# Fitting a helical minibinder to a DUF4440 protein

How can a small protein cover a greasy patch while accommodating the charges around it? The target, a DUF4440 domain-containing protein from Bacteroidia, offers a largely helical site where methionine, leucine, alanine and phenylalanine lie beside glutamate, glutamine and lysine. Nonpolar groups benefit from burial, while polar ones need a partner or access to water.

Target sequence, possibly one domain of the protein: MIRIALILLIAFVSCTPKTNTMTNYQEEVKQTELAFAQMAKESGVAAAFLFFAAEDAVIMRNKQLIKGKVAIQTYFEENANSYRDIELKWHPDKIDVAASGDLAYTYGNYQLINHANGETSEGIFHTVWKRQSDGQWRFVWD

Starting binder, 82 residues: NSEGLSPEERESDARDKKTLEEITALIEASKKDEAAAEEGLRMTREVKAKGNEKLAFFILNRAGAILTDPALFMRWAKAALN

Folding the sequences together gives this model.
Amino acid sequence: MIRIALILLIAFVSCTPKTNTMTNYQEEVKQTELAFAQMAKESGVAAAFLFFAAEDAVIMRNKQLIKGKVAIQTYFEENANSYRDIELKWHPDKIDVAASGDLAYTYGNYQLINHANGETSEGIFHTVWKRQSDGQWRFVWD
Amino acid sequence: NSEGLSPEERESDARDKKTLEEITALIEASKKDEAAAEEGLRMTREVKAKGNEKLAFFILNRAGAILTDPALFMRWAKAALN
């Protein structure tokens, strides 16, 4: 009886969850946001959005919802000149991940710099992230 | 929407669709095959050089959907946009 209980305790300890998985998920989403911002800097806003968008992603532009990666692609194609001289800089101020580890939101401030005329503006971004079947975080709302 | 297209436009769309599928296969292969990457990138640069912006953006969208490596994707973005 006591020896069987000790074996079960050892097996139970061996099956204990790993360290804090919520902190790992928060770090994943933070790194995803930073990679998104870095790609926008290095390869432009269009490239970054098309890499980090989920297939069913939605963005809002000109008071309209643009739904799905094909529509988002068409939007950036049609507006390529508008984004040519635009630099968009941001970082997340808030990262919140659902307990399930597959849904997150981020928000923060962005700076938009128009290098054609030297003007800058600021705003607030809100992004909803969803873990894809391949384990990668992609935005479903931006 | 092929219904509003001339015969010449329909034939061009069919060629572009075929080219997109060929490049899509090369994007998939590029995850593990550098020769596939180089060929797909060469074809993508050719699409851009011919001024076919619509096809270039379809290629970029396929690369974004398929690739998980940001460095490999940025090679495709350079080919499609520059």

The binder meets the site with helix 3, helix 4 and the loop between them. Every structure and binding effect described here is calculated, and none is measured. Each variant is made from, and compared with, the best design so far, called the template.

## Helix 3 and the start of helix 4

What does F58I do, given that the binder's Phe58 rests against the target's Gln73? It is predicted to be very harmful, leaving no reliable binding arrangement. Isoleucine branches close to the backbone and may be a poor substitute for a flat ring on this helix.

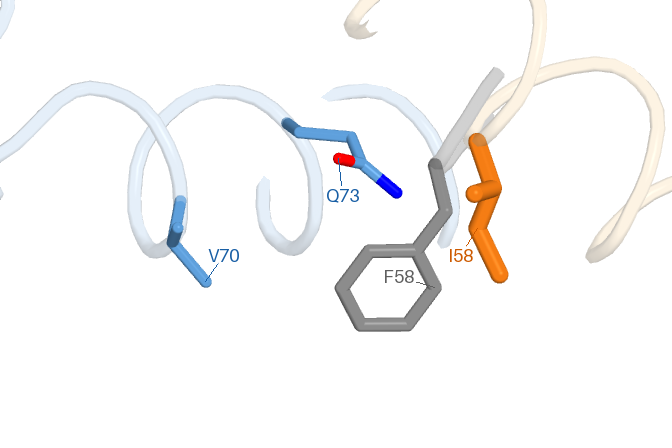
F58I near the target's Val70 and Gln73, with the old side chain gray, the new one orange and target residues blue. These views use one predicted model apiece and draw its polar contacts as dashes; the discussion ignores those that don't recur across predictions.

How does P70M fare in helix 4, where the binder's Pro70 touches the target's Phe51? The edit is predicted to be helpful, and this variant becomes the template. Met70 keeps Phe51 and reaches the target's Met39, probably covering more nonpolar surface with its longer chain. The binder also shifts: its Phe57 moves to the target's Ala46 and Ala80, and its Phe58 to Glu77.

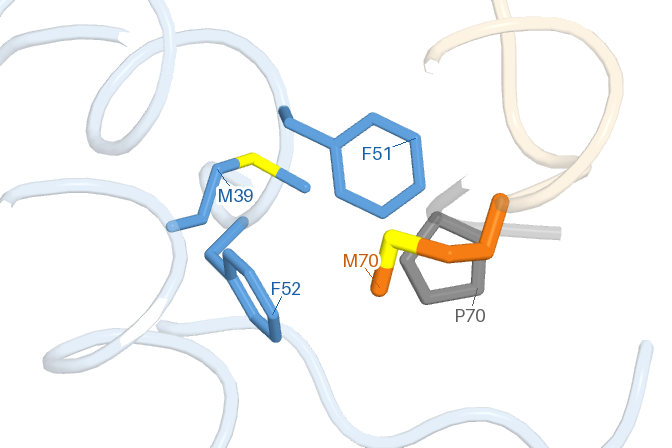
P70M with the target's Met39, Phe51 and Phe52.

What follows from G64Y, when the binder's Gly64 shares a backbone hydrogen bond with the target's Phe51? The prediction is strongly harmful, and no convincing complex emerges. The backbones lie close here, so a tyrosine ring probably has no room.

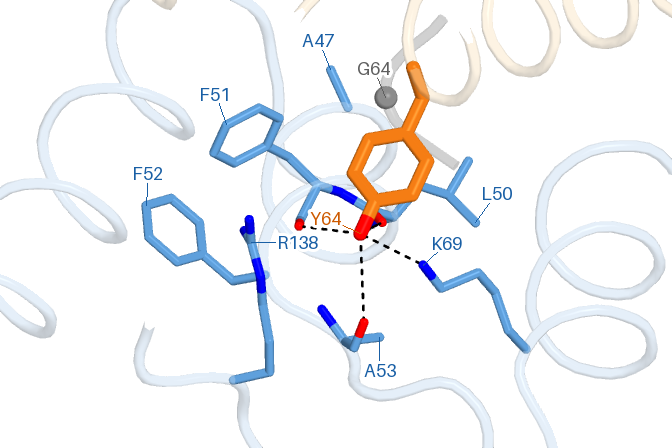
G64Y among target residues including Ala47, Leu50 and Phe51.

## Helix 3 along the polar rim

What if R62E, A65G and F73W come together? The binder's Arg62 touches the target's Gln73 and forms a salt bridge with Glu77. Its Ala65 contacts the target's Leu50 and Lys69, with a backbone hydrogen bond to the latter, and its Phe73 lies on Met39, Ser43, Ala47 and Phe51. The set is predicted to be very harmful, with no dependable placement. Reversed charge, a looser helix or a bulkier ring could each contribute.

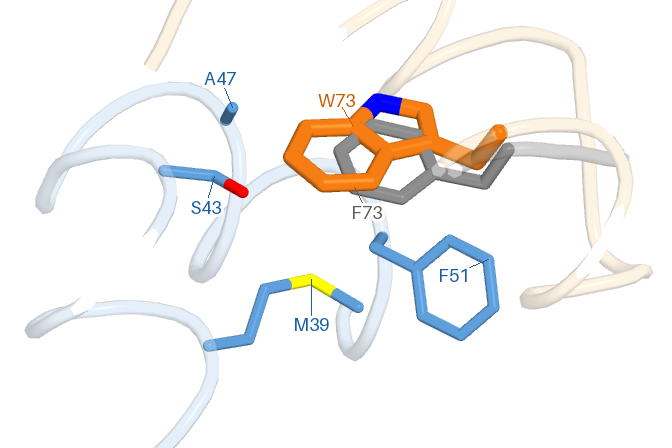
F73W with the target's Met39, Ser43, Ala47 and Phe51, the variant laid onto the template's pose.

How about F58H, R62E and A65V? The binder's Phe58 and Arg62 both meet the target's Glu77, while its Ala65 sits by Leu50 and Lys69. This variant is also predicted to be very harmful, and its position is uncertain. It shares R62E with the previous one, though the polar histidine and branched valine may carry costs too.

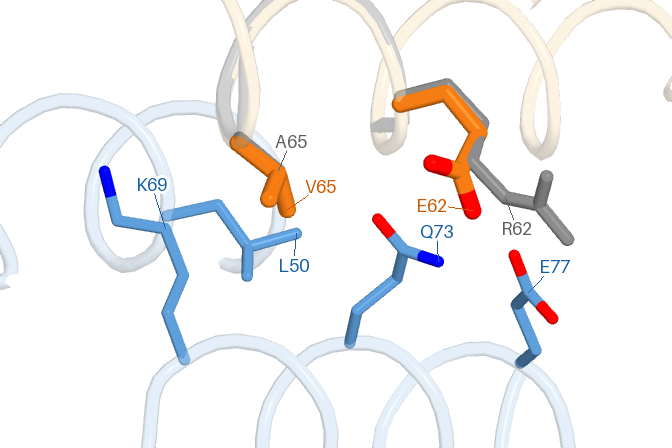
A65V and R62E near the target's Leu50, Lys69, Gln73 and Glu77, the variant laid onto the template's pose.

And R62E alone, at the binder arginine that pairs with the target's Glu77? A strongly harmful effect is predicted, again without a credible complex. Like charges probably repel where opposite ones attracted. This edit could by itself account for both preceding results, so they say little about its companions.

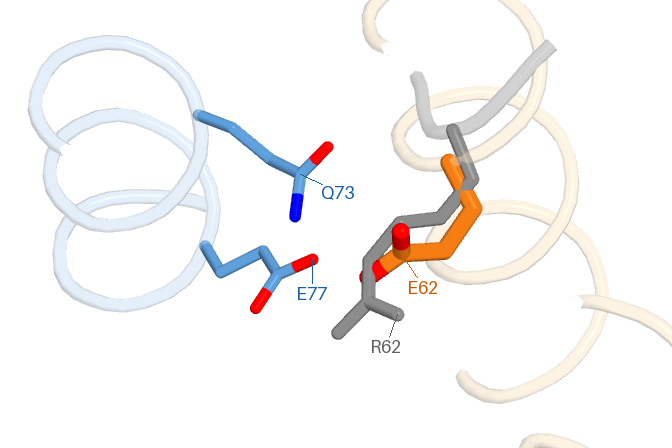
R62E beside the target's Gln73 and Glu77, the variant laid onto the template's pose.

## Around the loop and helix 4

What do G64E, A65S and M70S do jointly? The binder's Gly64 bonds to the backbone of the target's Phe51, its Ala65 meets Leu50 and Lys69, and its Met70 covers Met39 and Phe51. The combination is predicted to be harmful, and the binder docks differently. Glu64 touches the target's His126 and hydrogen-bonds to Trp141, Ser65 has no lasting partner, and Ser70 meets the target's Lys94, Asp96 and Tyr105. The more polar face may no longer suit the original patch.

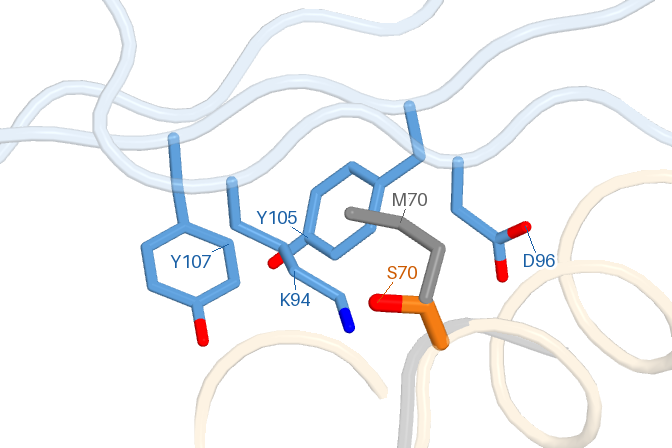
M70S near the target's Lys94, Asp96, Tyr105 and Tyr107, the old binder laid onto the new pose.

What comes of A65R, L67M and F73H? The binder's Ala65 borders the target's Leu50 and Lys69, its Leu67 grazes Phe51 and Arg138, and its Phe73 spans Met39, Ser43, Ala47 and Phe51. Together they are predicted to be harmful. Yet Arg65 adds contact with the target's Val70 and a hydrogen bond to Gln73, Met67 settles on Phe51, and His73 bonds to Ser43 while leaving Ala47. These gains may not repay the cost of burying polar groups, but no edit can be singled out.

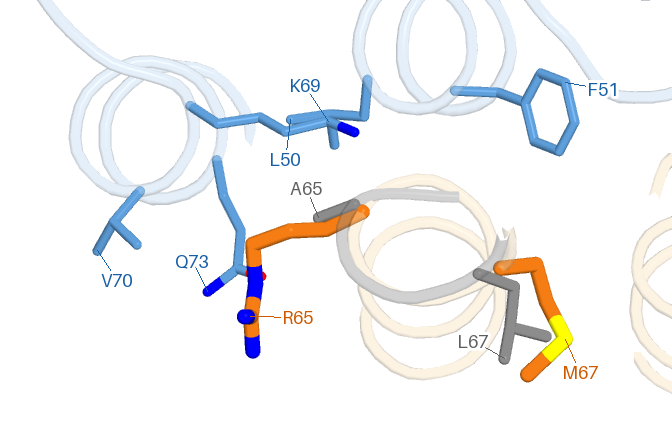
A65R and L67M with the target's Leu50, Phe51, Lys69, Val70 and Gln73.

What about F73Y, which adds only a hydroxyl to the binder ring lying on the target's Met39, Ser43, Ala47 and Phe51? Harmful is the prediction. Tyr73 hydrogen-bonds to Ser43 but loses Ala47, and binder residues 62 and 65 give up their packing on the target's Gln73 and Lys69, respectively. Accommodating the hydroxyl may cost more than its bond returns.

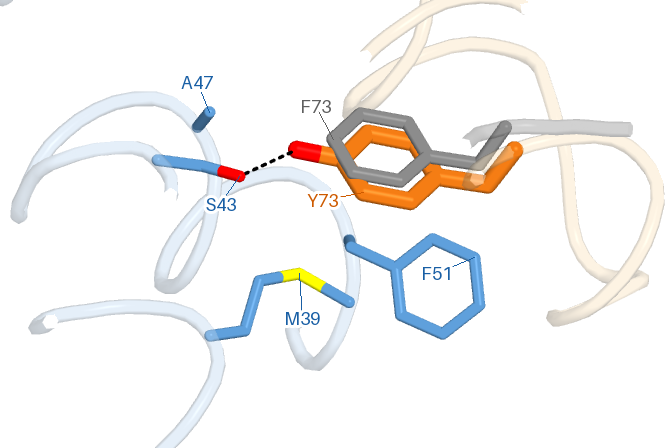
F73Y with the target's Met39, Ser43, Ala47 and Phe51.

## The face of helix 3 and the supporting helix 1

What happens with N61D, where the binder's Asn61 touches the target's Leu50 and hydrogen-bonds to the backbone of Ala47? It is predicted to be very harmful, with no trustworthy docking. Aspartate keeps the shape but lacks the amide donor, and probably puts a charge into nonpolar surroundings.

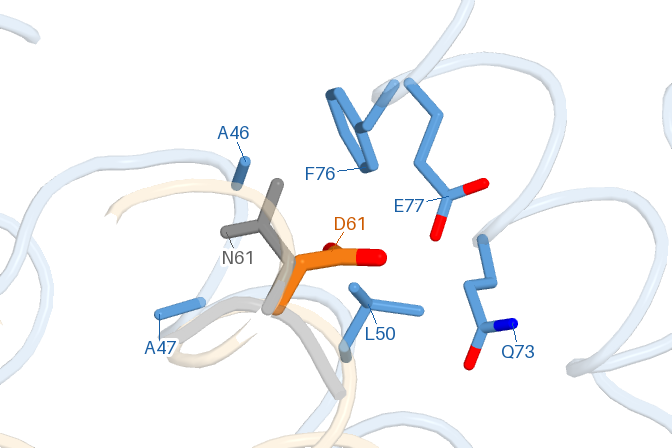
N61D near target residues including Ala47, Leu50 and Glu77, the variant laid onto the template's pose.

How does G64A affect the spot where the binder's Gly64 bonds to the backbone of the target's Phe51? The edit is predicted to be very helpful and is carried into the template. Ala64 nestles against the target's Ala47, Leu50 and Phe51, while the binder's Phe73 releases Ala47. A methyl group seems to fill a space too tight for tyrosine, and alanine also favors a helix more than glycine does.

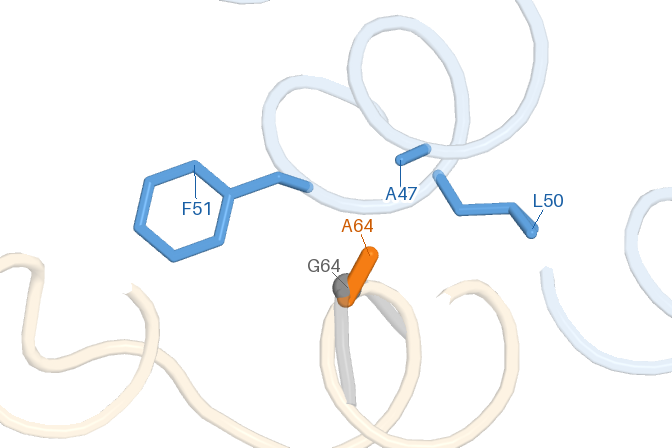
G64A with the target's Ala47, Leu50 and Phe51.

What does F58K bring, given that the binder's Phe58 leans on the target's Glu77? The predicted effect is strongly harmful. Despite its complementary charge, Lys58 finds no stable partner, and the binder's Phe57 and Ala64 lose the target's Ala46 and Leu50, respectively. In this template, the ring may help seat the helix.

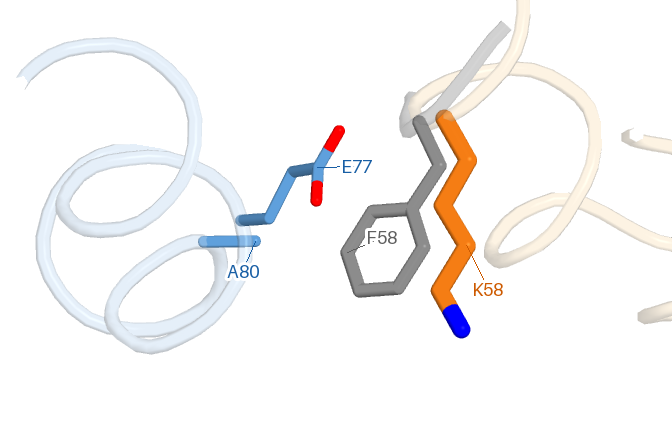
F58K near the target's Glu77 and Ala80.

What about K18A in helix 1, where the binder's Lys18 has no persistent contact with the target? It is predicted to be harmless, with no clear gain, so the template stays. Ala18 is likewise out of contact, which probably explains the indifference.

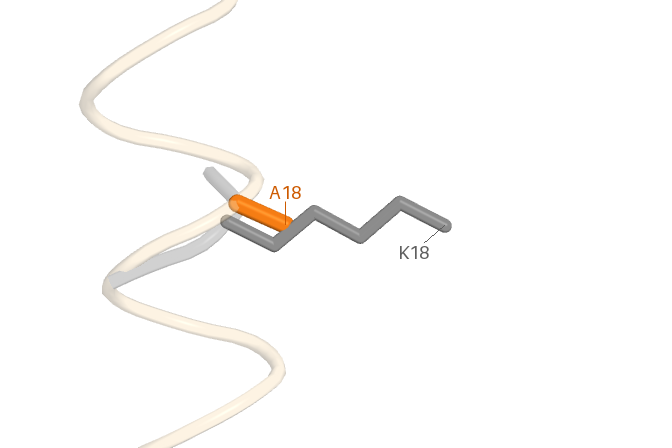
K18A, with no target residue close enough to draw.

What results from combining E21D, F58K and N61L? The binder's Glu21 is off the interface, its Phe58 touches the target's Glu77, and its Asn61 meets Leu50 and the Ala47 backbone. The trio is predicted to be helpful and forms the new template. Asp21 stays out of contact, Lys58 now lies against Glu77, and Leu61 fits among the target's Ala46, Ala47, Leu50, Phe76 and Glu77. The binder's Met70 also reaches the target's Ala35. Leucine's nonpolar packing plausibly offsets F58K, which was costly alone, but no variant isolates it.

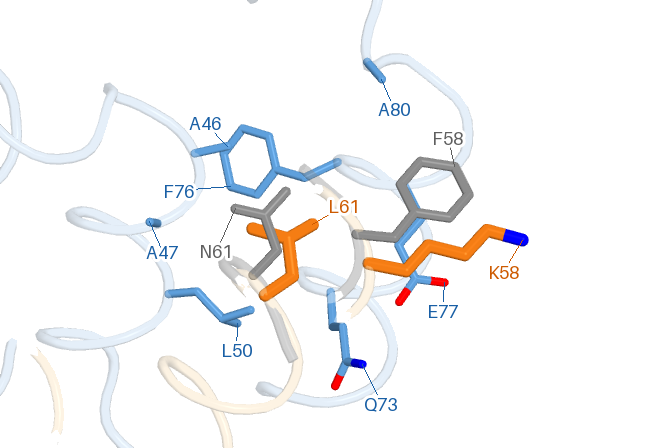
N61L and F58K with target residues including Ala46, Ala47, Leu50, Phe76 and Glu77.

## Across both helices and the loop

Where do L61Y, M74Q and A77L lead? The binder's Leu61 sits among the target's Ala46, Ala47, Leu50, Phe76 and Glu77, its Met74 touches Glu42, and its Ala77 brushes Ser43. They are predicted to be very harmful as a group. Tyr61 keeps the same neighbors, Gln74 hydrogen-bonds to Glu42 and Leu77 presses on Ser43. However, the binder's Phe57 loses the target's Ala46 and Ala80, and its Ala65 loses Leu50, suggesting that added bulk unseats helix 3.

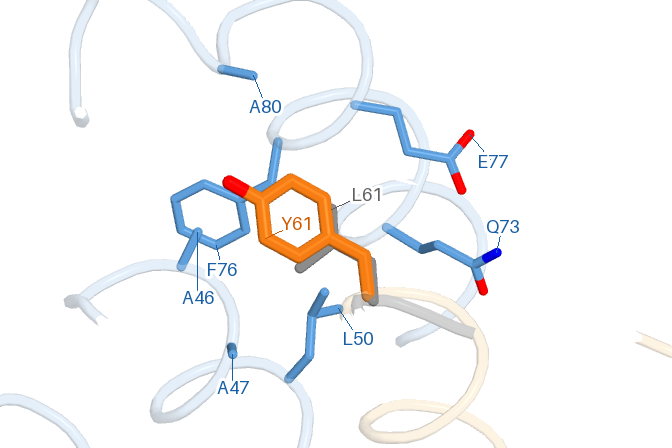
L61Y with target residues including Ala46, Ala47, Leu50, Phe76 and Glu77.

What of K58Y, A64G and M70P? The binder's Lys58 contacts the target's Glu77, its Ala64 meets Ala47, Leu50 and Phe51, and its Met70 covers Ala35, Met39, Phe51 and Phe52. The outcome is predicted to be strongly harmful. Tyr58 retains Glu77, Gly64 returns to its backbone bond with Phe51, and Pro70 touches only Phe51. Undoing two earlier gains probably explains much of the loss, leaving the tyrosine's effect unresolved.

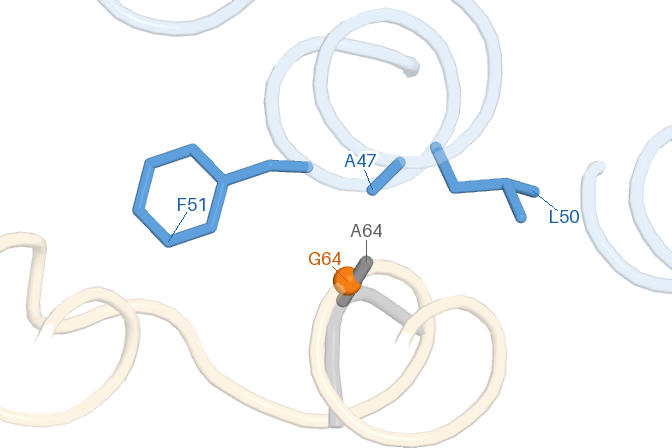
A64G with the target's Ala47, Leu50 and Phe51.

How does L60W fare, with the binder's Leu60 resting on the target's Ala47? It is predicted to be very harmful, and no well-defined complex remains. The large indole probably cannot fit so close to the target helix.

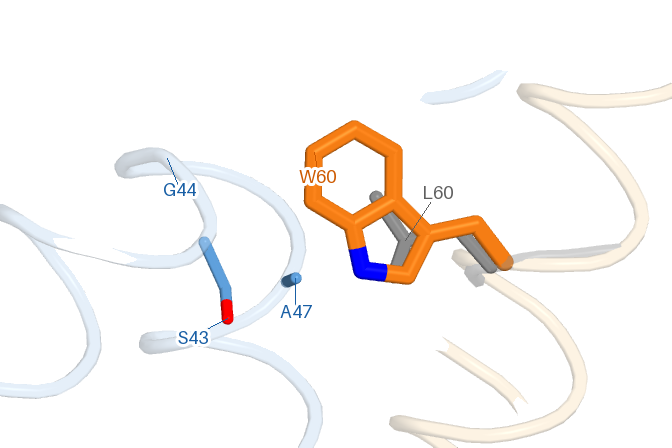
L60W near the target's Ser43, Gly44 and Ala47.

What does F73L change, where the binder's Phe73 now covers the target's Met39, Ser43 and Phe51? This edit is predicted to be harmful. Leu73 keeps Met39 and Phe51 but loses Ser43, which the binder's Ala77 picks up. Being nonpolar seems insufficient here without the ring's reach and flat shape.

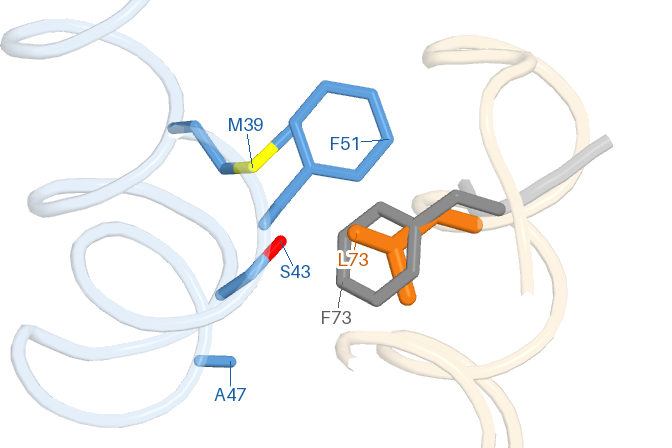
F73L with the target's Met39, Ser43, Ala47 and Phe51.

And L67I, at the binder loop residue that only skims the target's Phe51? The swap is predicted to be harmless but no improvement, and it is not kept. Ile67 is equally peripheral, so its shape probably matters little. The binder's Thr68 gains a backbone hydrogen bond to the target's Arg138 without evident benefit.

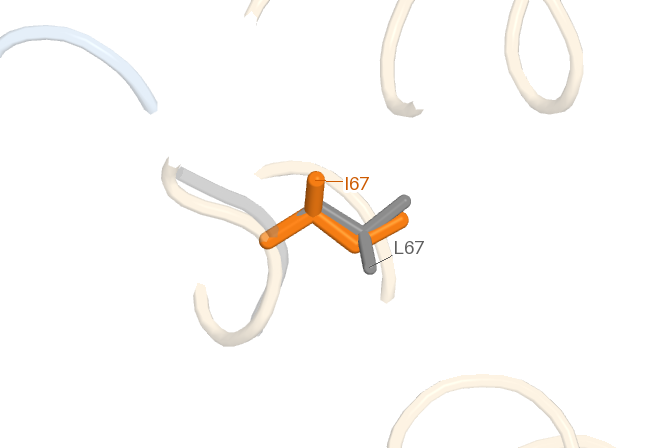
L67I, with no target residue near enough to show.

## What this target wants from a binder

The best design overall carries E21D, F58K, N61L, G64A and P70M. It is predicted to bind far better than the starting design, and its interface is modelled with confidence.

Final sequence: NSEGLSPEERESDARDKKTLDEITALIEASKKDEAAAEEGLRMTREVKAKGNEKLAFKILLRAAAILTDMALFMRWAKAALN

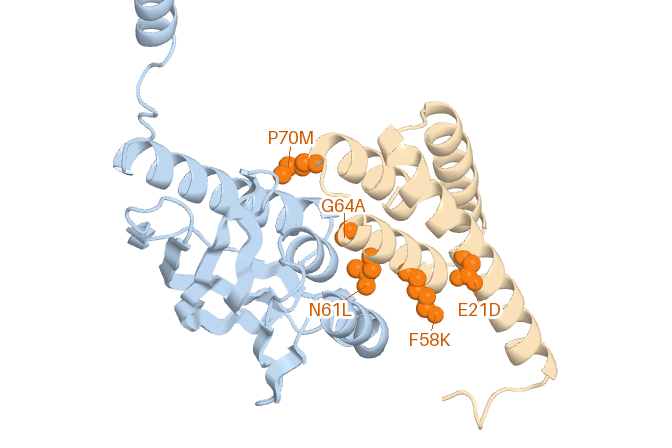
The final complex, with the target pale blue, the binder pale orange and side chains that differ from the start as orange spheres.

The predictions favor closely sized nonpolar side chains over the target's Met39, Ala47, Leu50 and Phe51. On the binder, that means a small alanine at 64, a long, flexible methionine at 70 and an unsubstituted phenyl ring at 73. Leucines at 60 and 61 extend this surface, though the evidence for Leu61 comes from combined edits. The binder's Phe57 and Ala65 complete the face of helix 3.

At the rim, the predictions favor arginine over glutamate at binder position 62, which salt-bridges to the target's Glu77 in earlier templates. Position 58 depends on context: lysine is accepted only in the company of Leu61 and Asp21. Positions 18 and 67 tolerate the edits tried.

The models disfavor large rings at binder positions 60 and 64, acidic side chains at 61 and 62, and trading nonpolar fit at 73 for a hydrogen bond.